# Designing a minibinder against ribonuclease VapC

The target was the bacterial ribonuclease VapC.

Target sequence: MISLDTTFLIDLQREMAGTGVGPASRWLTENEEDCGVCAICLGELAEGLPQPDHPVLDYLLQRFVLLPVDRSVALSYGKLVRLLRSRGKLIGTNDLWIAATALAHGIPLLTRNLEELRQVPGLRVMTY

Starting binder sequence: SYRRKMRETMRHIRQAQRKLRENQAMLRGGIGDRQAVEDMIEGLQELIRMLQNLYGVPRSAYLASQ

Predicted structure:
Amino acid sequence: MISLDTTFLIDLQREMAGTGVGPASRWLTENEEDCGVCAICLGELAEGLPQPDHPVLDYLLQRFVLLPVDRSVALSYGKLVRLLRSRGKLIGTNDLWIAATALAHGIPLLTRNLEELRQVPGLRVMTY
Amino acid sequence: SYRRKMRETMRHIRQAQRKLRENQAMLRGGIGDRQAVEDMIEGLQELIRMLQNLYGVPRSAYLASQ
């Protein structure tokens, strides 16, 4: 399984709304792995939609596996924050939750934000 | 498979079209919150266009990107 981050979901939505062709849609059509969507990524996508209950959200939840914030994710987040603070690393709170979700599931994260997320120890990072 | 992905996308298009017809019937019948039903109709129309764009990705573009 591969975790999809907010950058991928935004690019995919834009490509589908436009010509349907681009890096995100091309990666999705080539990929044979199951994909998950972190709950934080879904919320970040929803911020940019014309209405809060836009049916694209239900489509994504049918197409991809929702990765909720559960106890395992929450503990992974706390551990990650403590570690990065001790190293003086500044990563945005949402990116930390997204990284913690992928870490708790033991899966790679697909993102355009390689430089920042490669700072997360043990996180496998992919791009498109 | 490419064919499996196209069948899945087409299934989602049919689901969205069915939900669209249901909401259009609700609007005509005055059922539910009018603004919410109108917003859902617009969103479903947009989703159908998006899925039709994704469904129309040519097989040659898919194979060339491997």

Every structure and binding outcome here was computed, and none was measured.

## 1. E46Q/V57Y

Engineered into the starting binder, E46Q/V57Y tightened predicted binding. Both positions lie on the binder's second helix, where Q46 kept the hydrogen bond to target H54. V57 had only grazed target G20 and V21, whereas the larger tyrosine packed against V21, R26 and T29, making it the likelier contributor. This variant became the working design.

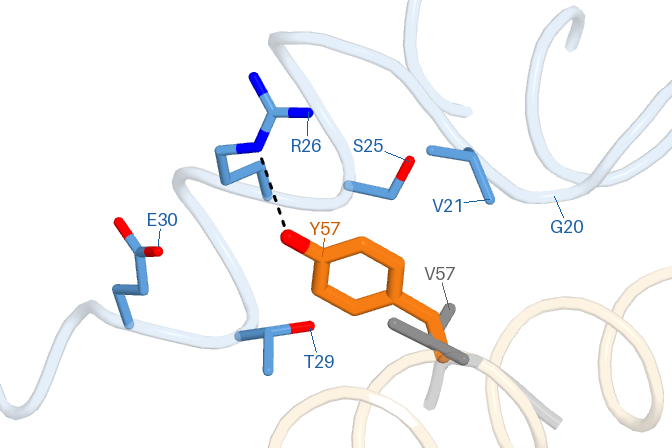
V57Y beside target V21, R26 and T29, with the old side chain gray, the new one orange and target residues blue. Only one of the repeated predictions is pictured each time, with dashes for its possible hydrogen bonds; a bond that most other predictions lack is treated as absent in the text.

## 2. Y57S

Judged against the working design, Y57S conferred greatly diminished predicted binding. Serine made no lasting contact, probably being too short to reach target V21, R26 and T29 as the ring had. Binder Y2 also lost its packing against target T29.

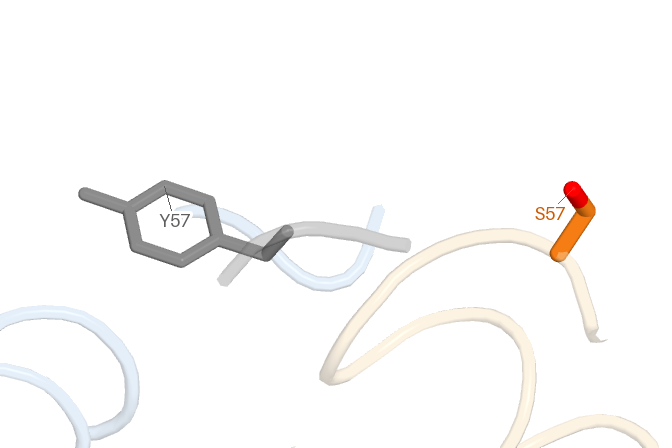
Y57S, with the old binder laid onto the new pose and no target residue near enough to draw.

## 3. Q46D/L47D

With Q46D/L47D introduced, predicted affinity fell sharply. Binder Q46 had hydrogen-bonded to target H54, and L47 had nestled against target P55, V56 and Y59. The variant could not be placed reliably, plausibly because a charged aspartate is costly to bury against that hydrophobic patch.

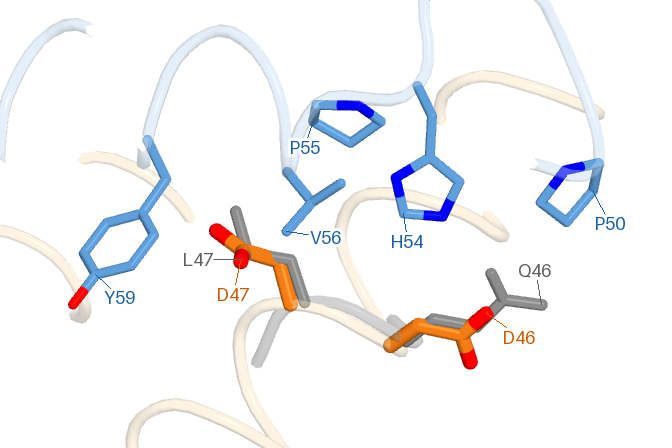
Q46D/L47D laid onto the earlier pose, near target H54, P55, V56 and Y59.

## 4. K5R/Q15A/L47Y

Built into the working design, K5R/Q15A/L47Y greatly loosened modelled binding. On the binder's first helix, K5 had hydrogen-bonded to the backbone of target T29 and N31 and formed a salt bridge with E32, while Q15 only brushed target Q62. No dependable complex emerged. Arginine keeps the charge but changes the geometry, and tyrosine may have crowded the site of binder L47.

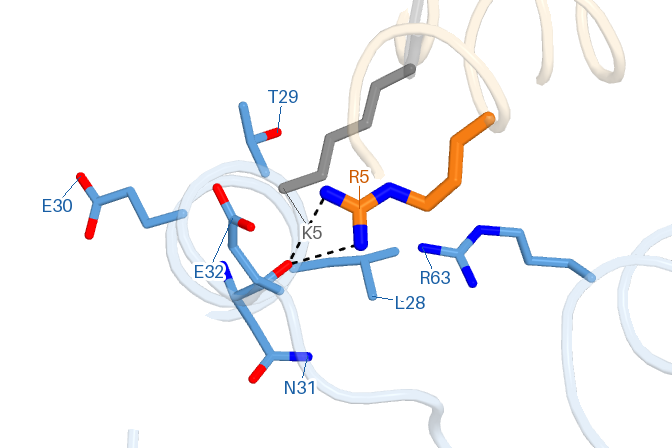
K5R beside target T29, N31 and E32.

## 5. S1T/L54M/Y57I

Compared with the working design, S1T/L54M/Y57I gave weaker predicted binding. At the binder's N-terminus, T1 still hydrogen-bonded to target E32, and M54, like the leucine before it, lay against target M16. Isoleucine reached target G20 and V21 but missed R26 and T29, and binder K5 lost its salt bridge. Either loss could have mattered.

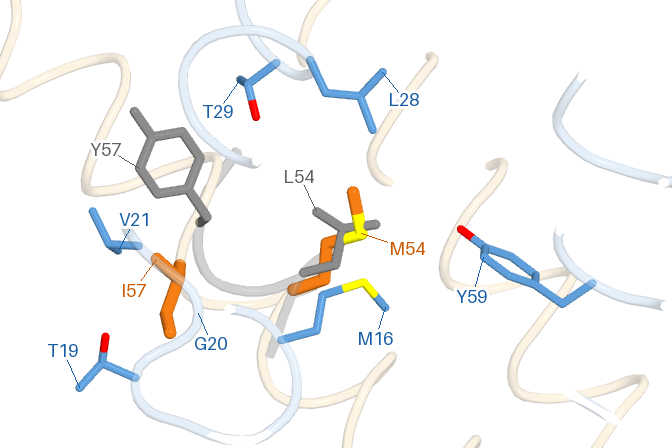
L54M/Y57I near target M16, G20, V21 and T29.

## 6. Q15E/L47H

With Q15E/L47H in place, computed affinity dropped steeply, and the binder's position became uncertain. Since Q15 had hardly touched target Q62, the likelier cause was putting polar histidine where leucine had met target P55, V56 and Y59.

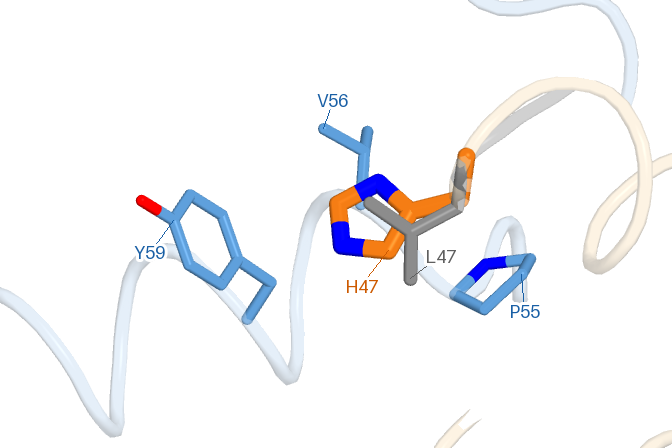
L47H laid onto the earlier pose, facing target P55, V56 and Y59.

## 7. Y2H/N53M/L54F

Added to the working design, Y2H/N53M/L54F severely weakened predicted binding. Binder Y2 had rested on target T29 and L54 on target M16, while N53 hydrogen-bonded to the backbone of target M16 and G18. Methionine's side chain cannot replace those bonds, but without a trustworthy structure the blame could not be divided.

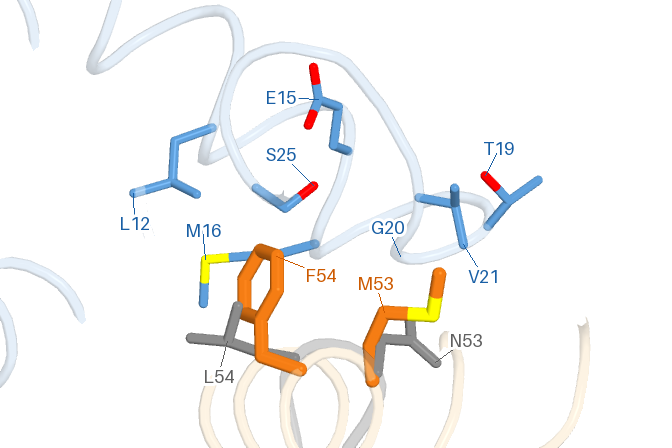
N53M/L54F laid onto the earlier pose, around target M16, T19 and G20.

## 8. R49Y/N53S/P58K

Relative to the working design, R49Y/N53S/P58K conferred much poorer predicted binding. Binder position 49 remained at the fringe, and the shorter S53 lost asparagine's hydrogen bonds to the target backbone. Binder P58 had packed against target T29, whereas lysine brought a positive charge close to target R63, probably adding repulsion.

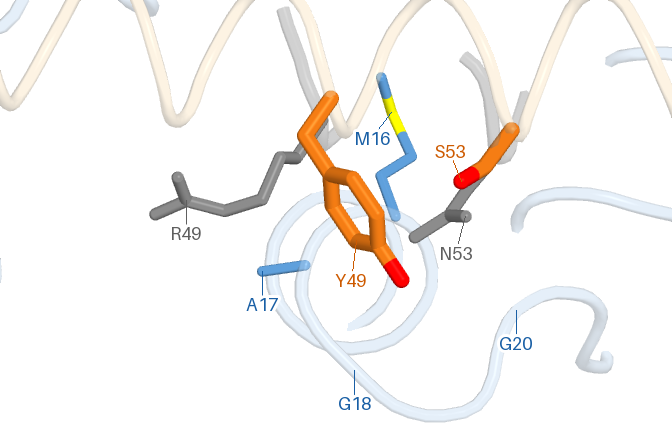
R49Y/N53S near target M16, A17 and G18.

## 9. M40K

With M40K introduced, predicted affinity held roughly steady. This second-helix position traded packing against target P55 for a salt bridge with target D53. Elsewhere, binder Y57 gained a hydrogen bond to target E30, while K5 lost its salt bridge to target E32. Gains and losses may have cancelled, and the substitution was not kept.

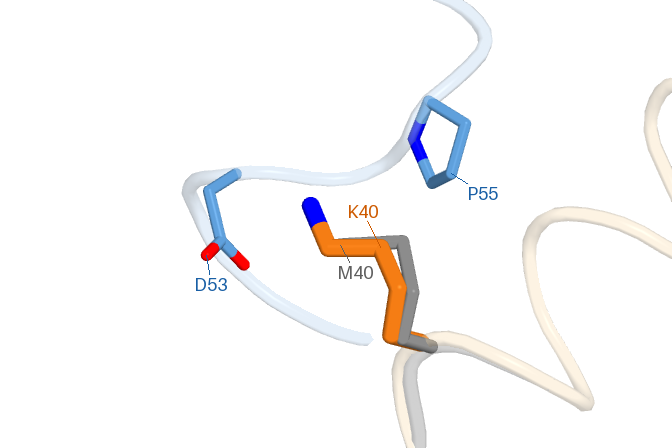
M40K beside target D53 and P55.

## 10. K5R/N53H/Y57F

Engineered into the working design, K5R/N53H/Y57F loosened predicted binding drastically, leaving no credible arrangement. Phenylalanine retains a ring like the one that had covered target V21, R26 and T29. Binder K5 and N53, however, had both hydrogen-bonded to the target backbone, and such directional bonds may not tolerate reshaped side chains.

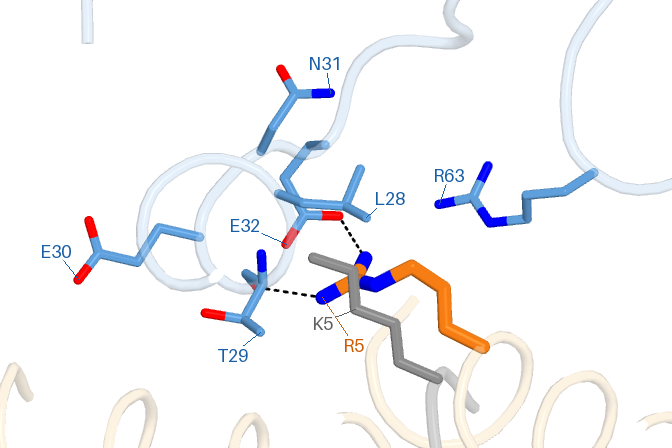
K5R near the target stretch from L28 to E32.

## 11. L44Q/Q46E/N53Y

Set against the working design, L44Q/Q46E/N53Y gave far weaker modelled binding and no reliable placement. Glutamate at binder position 46 had bonded to target H54 in the starting design, so suspicion fell on the others. L44Q made a residue that packed against target P55 polar, and N53Y put a bulky ring where a small amide had met the target backbone.

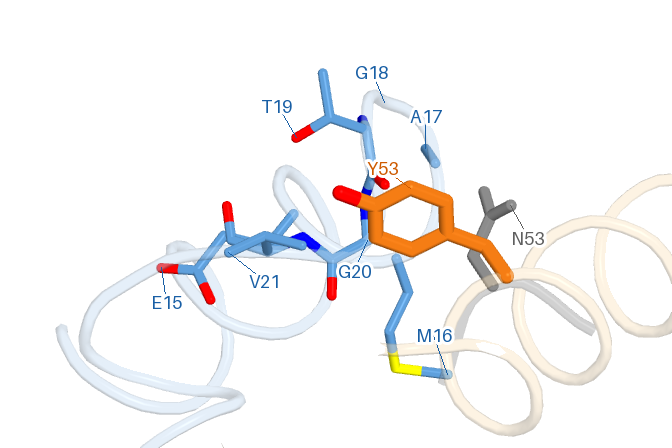
N53Y laid onto the earlier pose, by target M16, G18 and T19.

## 12. Q15F/M50V/L51R

With Q15F/M50V/L51R introduced, expected affinity plunged, and the complex could not be modelled with confidence. Binder Q15 had been peripheral, but M50 had packed against target Q13, M16 and A17, and L51 against target Y59. Valine's shorter reach and arginine's charge may both have disrupted that packing.

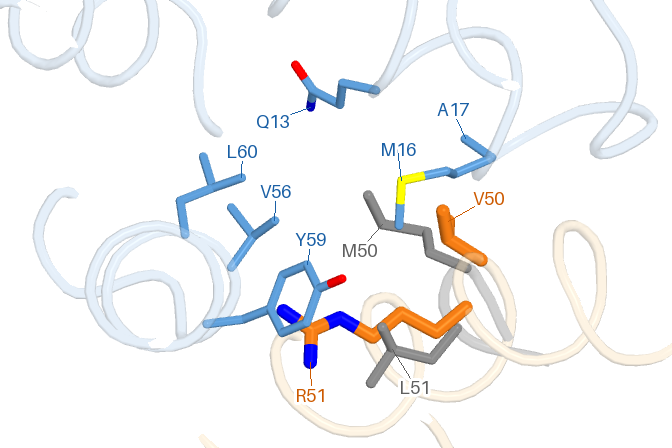
M50V/L51R laid onto the earlier pose, near target Q13, M16, A17 and Y59.

## 13. A61K

Placed in the working design, A61K tightened predicted binding. Neither alanine nor lysine, late in the second helix, touched the target consistently, and binder H12 lost its contact with target Q62. The contacts therefore did not explain the gain. A61K was carried forward.

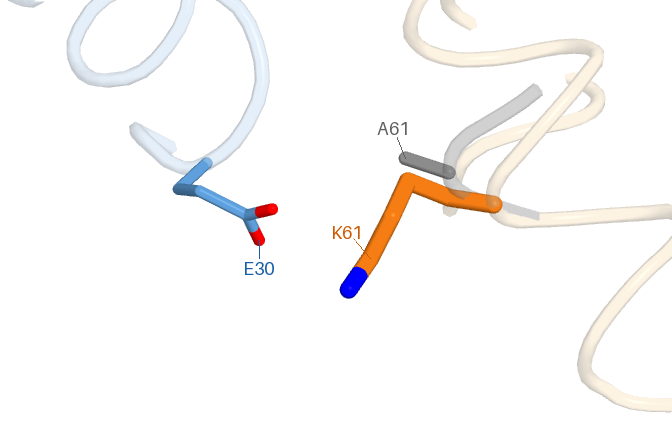
A61K near target E30.

## 14. Q46I/N53A

Judged against the updated working design, Q46I/N53A conferred greatly reduced predicted binding, with no convincing docked position. Both substitutions removed hydrogen-bonding amides: Q46 had engaged target H54, and N53 the backbone of target M16 and G18. Nonpolar side chains presumably could not compensate.

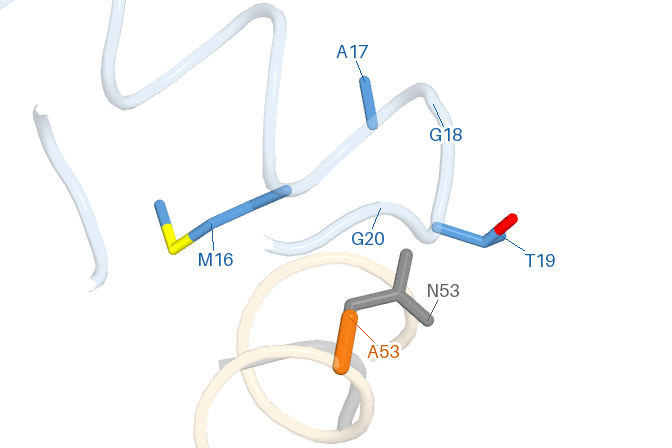
N53A beside target M16, G18 and G20.

## 15. Y57V

With Y57V restoring the original residue, predicted affinity fell heavily. Valine merely skimmed target G20, giving up the packing against V21, R26 and T29. A new hydrogen bond from binder Q15 to target Q62 evidently did not make up for it. This lone reversal supported tyrosine's role in the first variant.

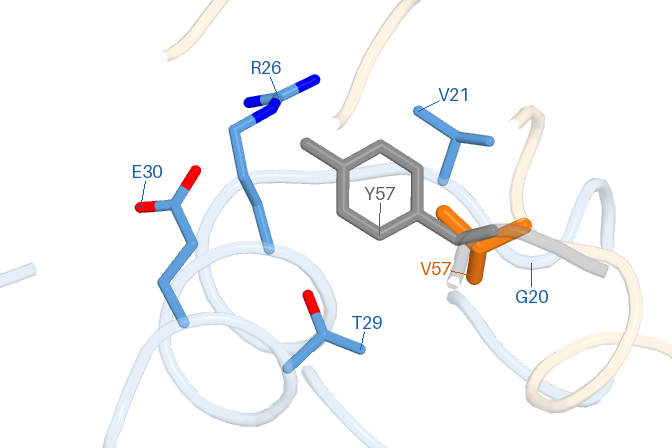
Y57V near target G20, V21, R26 and T29.

## 16. D39H/G43H/L47F

Built into the working design, D39H/G43H/L47F greatly weakened computed binding. Binder D39 had made a backbone hydrogen bond with target Q51, and tiny G43 had sat just off target Q51, H54 and P55. The new interface could not be resolved, but rings at binder positions 43 and 47 may have been too bulky for this close approach.

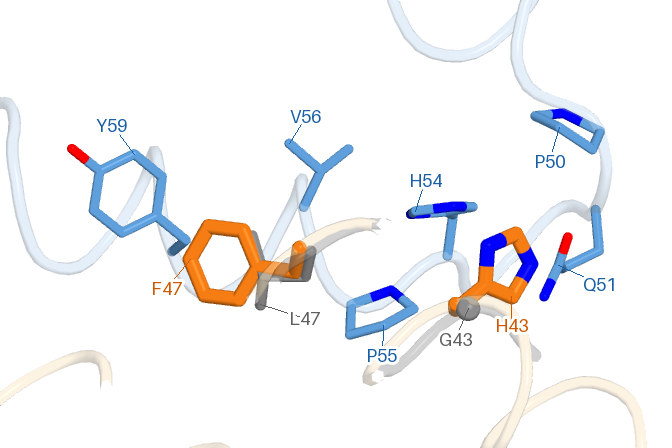
G43H/L47F laid onto the earlier pose, facing target Q51, H54, P55 and Y59.

## 17. D39T/M50W/P58L

Compared with the working design, D39T/M50W/P58L conferred improved predicted binding and was kept. Where methionine had met target Q13, M16 and A17, tryptophan spread across L12, M16, T19, S25 and Y59 and hydrogen-bonded to S25 and the G20 backbone. Binder T39 exchanged a backbone hydrogen bond for packing against target P50 and Q51, and L58 retained the contact with target T29.

Binder K19 also gained a salt bridge with target D58, while Q46 lost its bond to target H54. Tryptophan's broad ring was a plausible contributor, though no variant tested it alone.

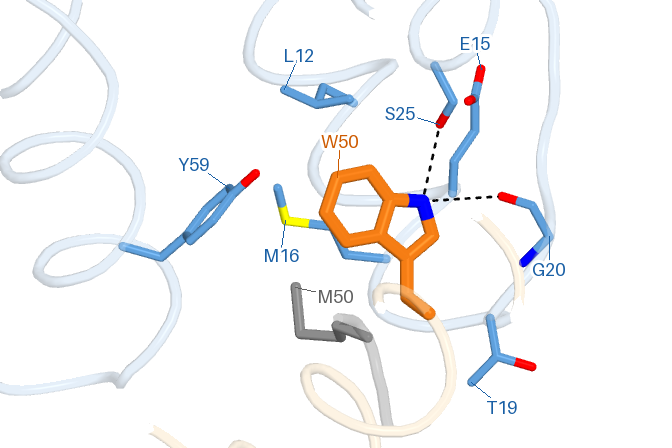
M50W among target L12, M16, T19, G20, S25 and Y59.

## What VapC wants from a binder

The best design carried D39T/E46Q/M50W/V57Y/P58L/A61K. It had a confidently modelled interface and was predicted to bind far better than the starting binder.

Final binder sequence: SYRRKMRETMRHIRQAQRKLRENQAMLRGGIGDRQAVETMIEGLQQLIRWLQNLYGYLRSKYLASQ

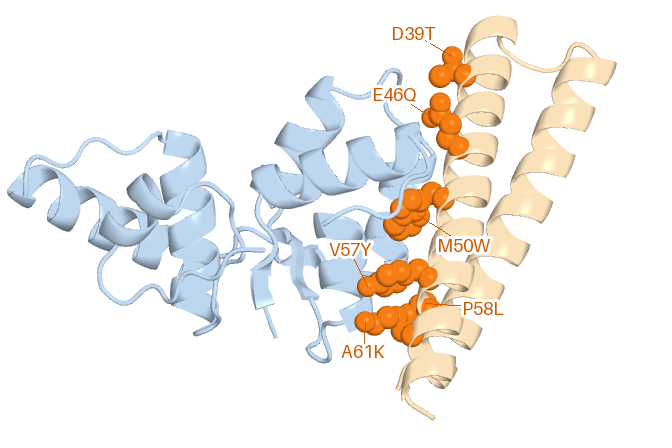
The final complex, with the target pale blue, the binder pale orange and side chains that differ from the start as orange spheres.

The predictions favor an interface carried mainly by the binder's second helix. The clearest preference is for tyrosine at position 57, covering target V21, R26 and T29. Evidence from combined substitutions supports tryptophan at 50 between target M16 and Y59, and leucines at 44, 47 and 51 along target P55 and Y59. Position 40 accepts methionine or lysine.

Around this core, the models favor asparagine at 53 for hydrogen bonding to the target backbone, and lysines facing acidic residues. In the final complex, binder K5, K19 and K61 paired with target E32, D58 and E30, respectively.

The predictions argue against shrinking binder position 57. More tentatively, because these changes never came alone, they disfavor charge or rings at 47, bulk at 43, replacing K5 or N53, and a positive charge at 58 near target R63.